Target, a thioesterase domain-containing protein: MAIWFTDYSDLDLNQGYVGLDKHLEIEFLELGEDYLRAKMPVNENTKQPMGLLHGGASCVLAESVASFAAFLCIDPKLKTVVGLNLYASHLKSAKSGYVFGKAKPKHIGKSTSVWEVEITNEKDELITLVEFTAMHKDIKK

Starting nanobody: QLQLVESGGGLVQAGGSMRLSCAASRNLLLNEVGWHRQAPGKQRELVAKISLRDIEYADSVKGRFTISRDNTKNTVYLQMNSLKVEDTAVYYCAALNLEKGTEYWGQGTQVTVSS

Predicted structure:
């Protein structure tokens, strides 16, 4: 069963590719019935000084994929999404290639939603586990 | 980058009809798409907009103009009937991404209604 506000099967997930997502080369890959996936390269823009994927870059990937997933669950004419909090556990390092974020819902309410984001490497090994809370705000007129 | 290209403008006699097209380089599903116009010496004004299933028209065009969208062609149309000299303007297509708030504009197409 799809959790989204409407049929988004034809949605271009990467329209408006600007700002931080563009700088980190975050690319949305797939909208499933109850999940959203994205990828981010491990490169000069996402590495920390010792050459490993920066934990903060992983948090940006998680925020982007979970916040867009939350946005797709609400009526965009009436509400918007802002991040309320993010909790991350960094479990494994990454040196190269890509990492993948998959956001799945833990709770979808009227005012908030809670998302689990699993960030994995190309071998499907867990790199970072994130819990993200989105606040669903009414659009002020 | 999302690119918008208007077409279909030109010269038409008053009382006539014309259809404008706004072709997008990417899907417009999560966009509010609008037609705006600017007559010589006047401010640009909204003519019509479409967002998911909601449609709005300026009072000056209600009953004469119809906005529609074909998501399979990434194209938004403005059907203009019963044209008046006052409808003479450059017509612009604009798209507002509802998630990111980014706004994109086309180059415009001239519509000239002769009496």
């Amino acid at each position: 069963m799809a959790i989204w506000f409407t049929d988004y099967s034809d949605l271009d997930l990467n329209q408006g590719y600007v700002g931080l997502d563009k700088h980190l080369e975050i690319e949305f890959l797939e909208l499933g019935e109850d999940y959203l996936r994205a990828k981010m390269p491990v490169n000069e823009n996402t590495k920390q000084p010792m050459g490993l994927l920066h934990g903060g870059a992983s948090c940006v990937l998680a925020e982007s994929v979970a916040s867009f997933a939350a946005f797709l669950c609400i009526d965009p004419k009436l509400k918007t999404v802002v991040g309320l909090n993010l909790y991350a556990s960094h479990l494994k390092s990454a040196k190269s290639g890509y990492v993948f974020g998959k956001a799945k819902p833990k709770h979808i309410g009227k005012s908030t939603s809670v998302w689990e984001v699993e960030i994995t490497n190309e071998k499907d090994e867990l790199i970072t586990l994130v819990e993200f809370t989105a606040m669903h705000k009414d659009i002020k007129k | 980058q999302l690119q918008l290209v208007e077409s279909g403008g030109g010269l038409v006699q008053a009382g006539g009809s014309m259809r404008l097209s706004c072709a997008a380089s990417r899907n417009l599903l999560l966009n509010e798409v609008g037609w705006h116009r600017q007559a010589p010496g006047k401010q640009r004004e909204l003519v019509a907009k479409i967002s998911l299933r909601d449609i709005e028209y300026a009072d000056s065009v209600k009953g004469r103009f119809t906005i529609s969208r074909d998501n399979t062609k990434n194209t938004v149309y403005l059907q203009m009937n019963s044209l008046k000299v006052e409808d003479t303007a450059v017509y612009y297509c604009a798209a507002l991404n509802l998630e990111k708030g980014t706004e994109y504009w086309g180059q415009g197409t001239q519509v000239t209604v002769s009496s």

The site lay mainly on the target's N-terminal loop region, a helix bearing F68 and F71, and a loop bearing P76 and K77. The nanobody approached it with all three CDR loops. Residues are numbered sequentially along each chain, not by an antibody scheme. All structures and outcomes here were computed, not measured. Each trial mutated the incumbent, the best design up to that point.

Trial 1 combined R53Y in CDR2 with G101D in CDR3, replacing two residues that had no consistent target contact. Predicted affinity decreased sharply, and the variant could not be placed reliably on the target. The mutations may have disturbed loop shape, but their effects could not be separated.

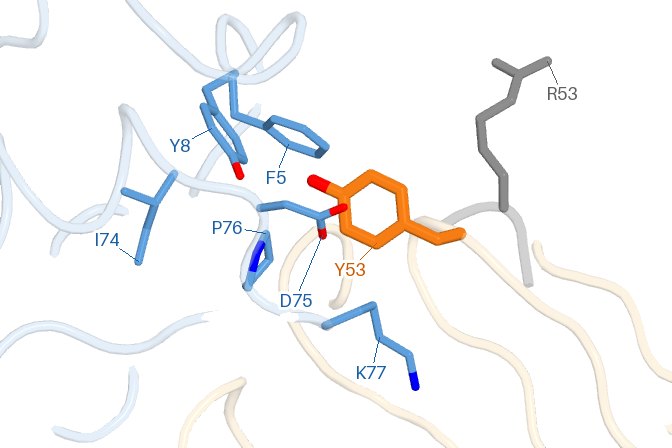
R53Y laid onto the starting pose, with the old side chain in gray, the new one in orange, and target residues including F5, Y8, P76 and K77 in blue. Only one of the repeated predictions is pictured each time, with dashes for its possible hydrogen bonds; some don't hold up in repeat predictions, and the text doesn't count them.

Trial 2 made L30W in CDR1, where leucine packed against target Y8, L11, F68 and F71. The mutation was computed to be highly unfavorable. No dependable binding pose emerged, probably because tryptophan was too bulky for this hydrophobic pocket.

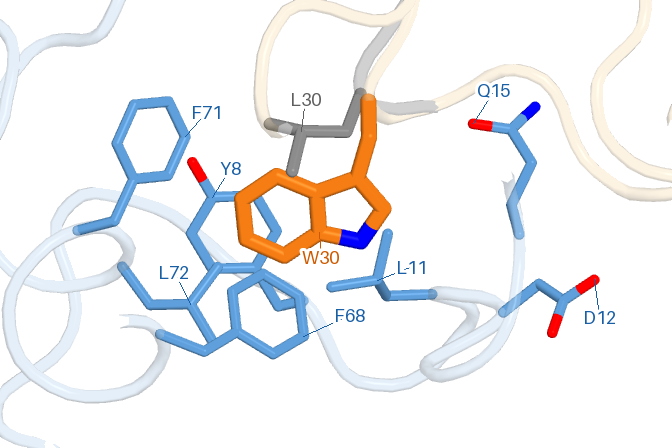
L30W laid onto the starting pose among target Y8, L11, F68 and F71.

Trial 3 made S51Y in CDR2, where serine only grazed target K77. The variant was a better predicted binder and became the incumbent. Tyrosine packed against target P76 and K77, suggesting that its ring spanned a gap that serine could not. Contacts shifted elsewhere too: binder L2 reached target Q15, while binder L30 lost target F71.

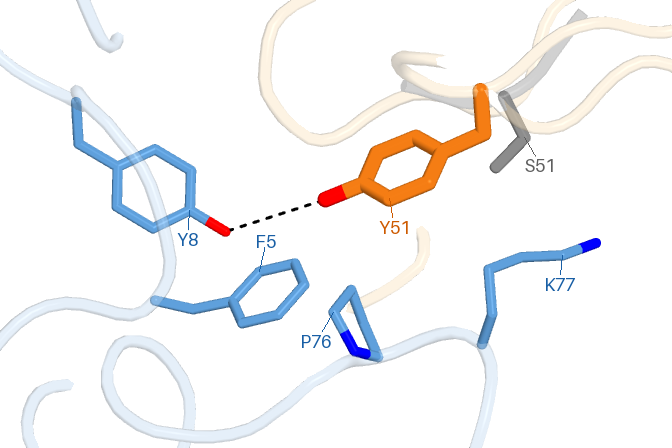
S51Y beside target F5, Y8, P76 and K77.

Trial 4 made K100T in CDR3, where lysine rested against target G16. This was expected to hurt binding considerably. Threonine scarcely reached G16, and binder Y104 lost its hydrogen bond to that residue's backbone. A short, branched side chain appeared poorly suited to reaching this loop.

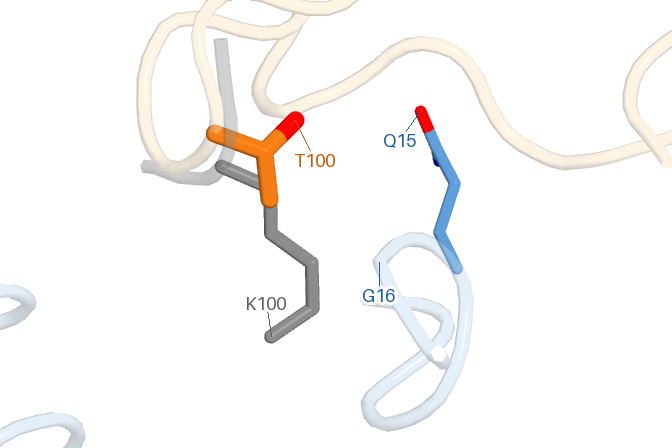
K100T beside target Q15 and G16.

Trial 5 made E99Y in CDR3, where glutamate lay against target F68 and F71. Predicted affinity increased, and the mutation was carried forward with S51Y. Tyrosine kept both contacts and added a hydrogen bond to the F68 backbone, while binder L30 regained target F71. An aromatic ring likely suited the two phenylalanines better than a carboxylate, which is costly to remove from water.

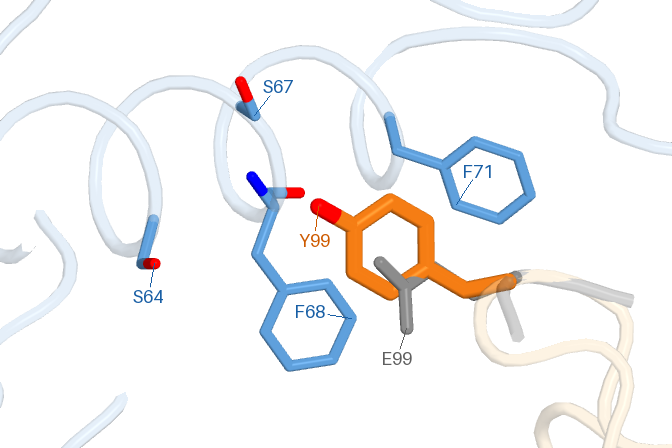
E99Y beside target S64, S67, F68 and F71.

Trial 6 made L98N in CDR3, replacing a leucine that packed against target P76. The result was a much poorer predicted binder. Asparagine lost the proline and only brushed target F71, and binder Y51 lost a hydrogen bond to target Y8. The polar amide probably could not replace leucine's nonpolar fit against the proline ring.

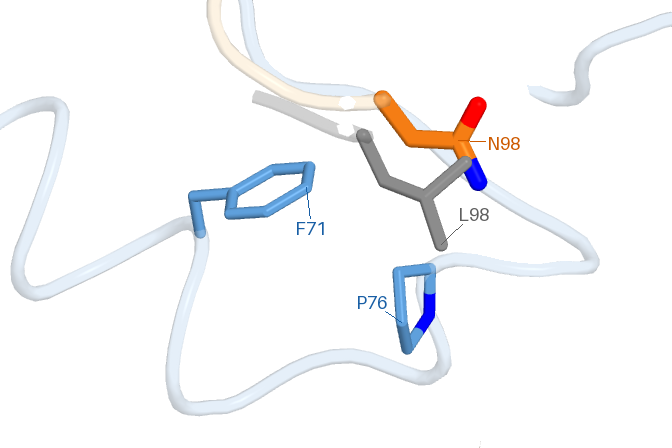
L98N with target F71 and P76.

Trial 7 paired L52V in CDR2 with K100I. The leucine had lightly touched target F5 and T6, and the lysine had rested against target G16. Together the mutations were computed to be unfavorable. Valine made no consistent contact, isoleucine packed against target G16 and V18, and binder Y99 lost its hydrogen bond to target F68. Shorter reach at 52 or loss of charge at 100 could have contributed.

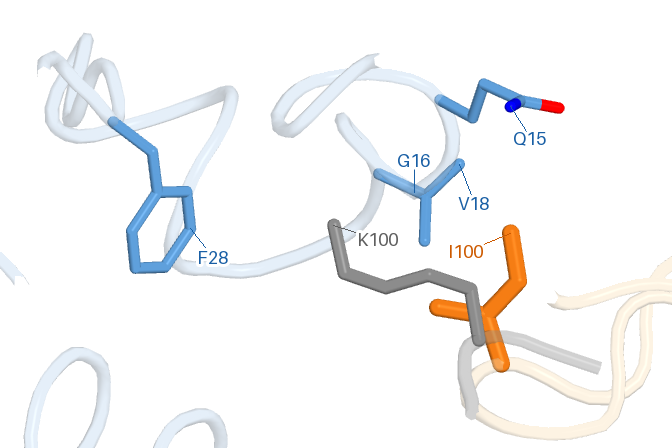
K100I with target Q15, G16, V18 and F28.

Trial 8 made Y99K, replacing the tyrosine that packed against target F68 and F71 and hydrogen-bonded to the F68 backbone. Predicted affinity fell steeply, and the binding pose became uncertain. A flexible, charged side chain was probably a poor substitute for a ring on this aromatic patch.

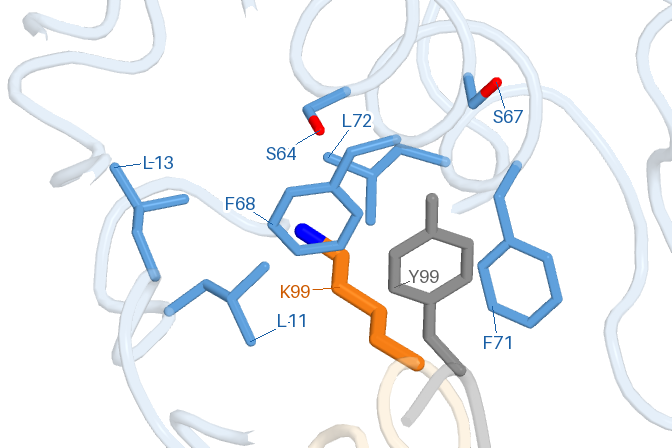
Y99K laid onto the earlier design's pose near target S64, S67, F68 and F71.

Trial 9 made L98E, again replacing the leucine against target P76. The change was expected to hurt binding greatly. Glutamate lost P76 and only skimmed target F71, and a salt bridge between binder E32 and target K77 disappeared. As with asparagine, the likely problem was a polar group where nonpolar packing was needed.

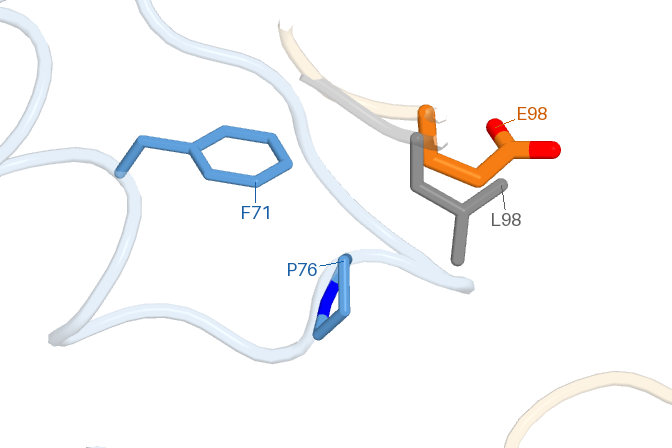
L98E with target F71 and P76.

Trial 10 made N27W in CDR1, where asparagine hydrogen-bonded to the backbone of target D10 and packed against target L11. This variant was a far poorer predicted binder. Tryptophan lay against D10 but kept neither original interaction, suggesting that a small, well-placed polar group mattered more here than added surface.

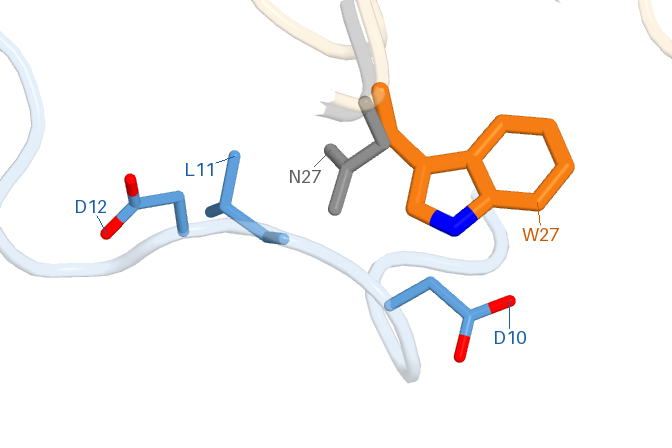
N27W beside target D10, L11 and D12.

Trial 11 made Y99D at the tyrosine contacting target F68 and F71. It was computed to be strongly unfavorable, and no reliable complex was predicted. Aspartate is charged like the starting glutamate but shorter, so it presumably offered even less nonpolar surface to the phenylalanines.

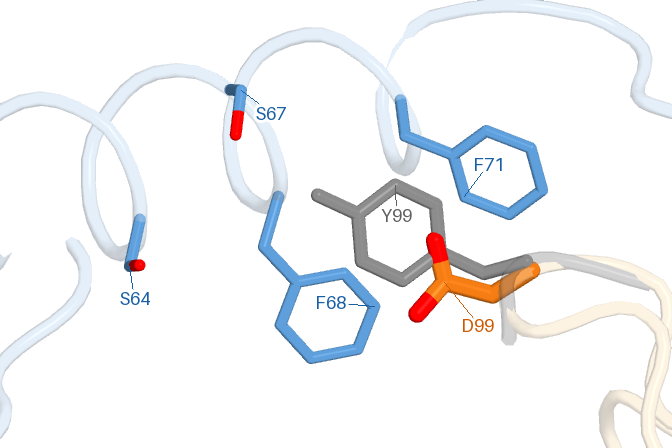
Y99D near target S64, S67, F68 and F71.

Trial 12 made Y99M, replacing the same tyrosine against target F68 and F71. Predicted affinity decreased markedly. Methionine still packed against both rings but made no hydrogen bond to the F68 backbone, and binder L30 lost target F71. Hydrophobicity alone thus seemed insufficient: tyrosine's flat ring, its hydroxyl or both probably mattered.

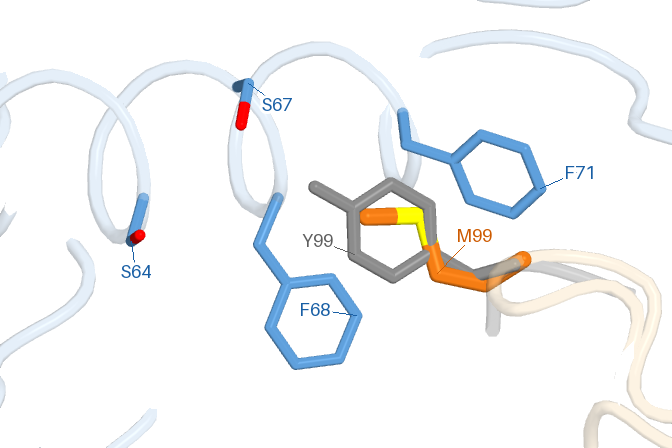
Y99M near target S64, S67, F68 and F71.

Trial 13 paired L52R with K100R, replacing the leucine that grazed target F5 and T6 and the lysine against target G16. The pair was expected to help binding, and both mutations joined the incumbent. R52 packed against F5 and hydrogen-bonded to T6. R100 hydrogen-bonded to the backbone of target L13 and Q15 and packed against N14 and G16, while binder T102 gained a hydrogen bond to the G16 backbone. Arginine's length and multiple donors plausibly served both positions, though neither mutation was tested alone.

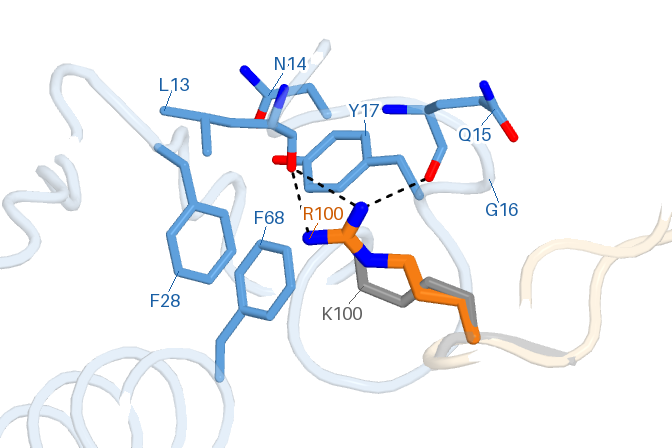
K100R with target L13, N14, Q15 and G16.

Trial 14 made Y51N, where tyrosine lay against target P76 and K77. A large decrease in predicted affinity followed. Asparagine hardly reached K77, much like the starting serine, supporting the idea that this position needed a large side chain to meet the loop.

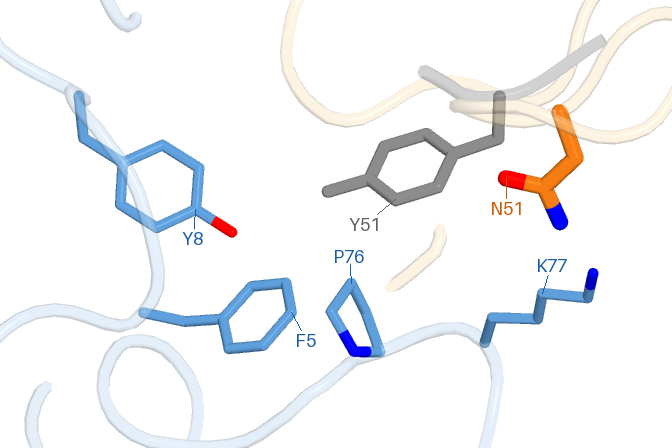
Y51N beside target F5, Y8, P76 and K77.

Trial 15 made R100L, replacing the arginine that hydrogen-bonded to target L13 and Q15 and packed against N14 and G16. The variant was a poorer predicted binder. Leucine kept only the G16 contact, and binder N31 and N97 lost hydrogen bonds to target Q15. With R52 unchanged, this suggested that arginine's polar tip at 100 contributed in its own right.

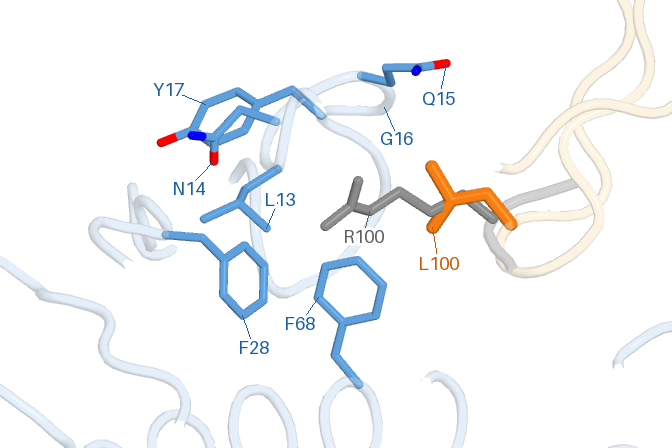
R100L with target L13, N14, Q15 and G16.

Trial 16 combined R52M with N97Q in CDR3. The arginine had packed against target F5 and hydrogen-bonded to T6, and the asparagine had hydrogen-bonded to both the backbone and side chain of target Q15. The combination was computed to be unfavorable. Methionine retained only F5, while glutamine kept the backbone bond but traded the side-chain bond for packing. Either lost hydrogen bond could have accounted for the decline.

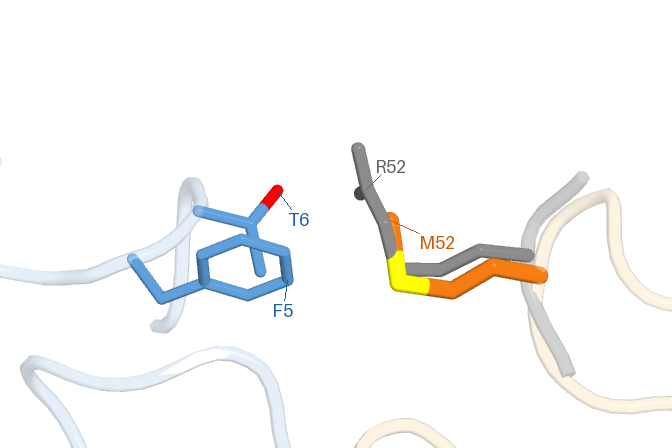
R52M beside target F5 and T6.

The best design overall came from trial 13 and carried S51Y, L52R, E99Y and K100R. It was a far better predicted binder than the start, with a confidently modelled interface.

Its sequence: QLQLVESGGGLVQAGGSMRLSCAASRNLLLNEVGWHRQAPGKQRELVAKIYRRDIEYADSVKGRFTISRDNTKNTVYLQMNSLKVEDTAVYYCAALNLYRGTEYWGQGTQVTVSS

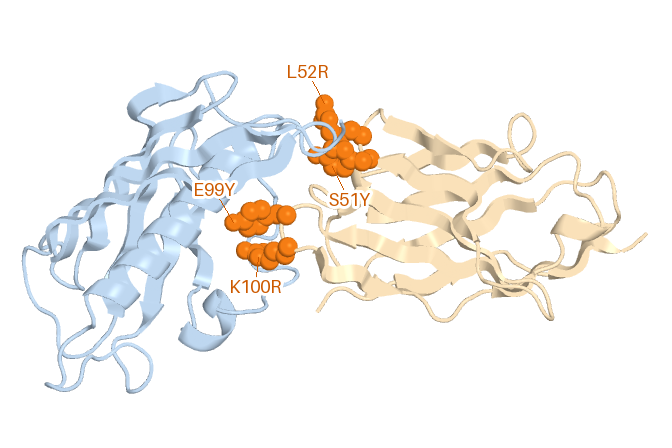
The whole final complex, with the target in pale blue, the binder in pale orange, and side chains that differ from the start as orange spheres.

Against this target, the predictions favored a closely fitted nonpolar center bordered by hydrogen bonds. Binder Y99 and L30 covered the aromatic patch around target F68 and F71, with tyrosine also bonding to the backbone. At the target's P76 and K77 loop, the preferred binder residues were a large aromatic at 51 and a nonpolar leucine at 98. Along the target's N-terminal region, the predictions favored hydrogen-bonding side chains of suitable reach: asparagine at binder position 27 and arginine at 100, and, on the weaker evidence of paired mutations, arginine at 52 and asparagine at 97.

The predictions argued against tryptophan at 27 or 30, small polar residues at 51, polar or acidic residues at 98, charged residues or methionine at 99, and short or purely aliphatic side chains at 100. They also disfavored R53Y with G101D, so positions without direct target contacts were not necessarily free to change.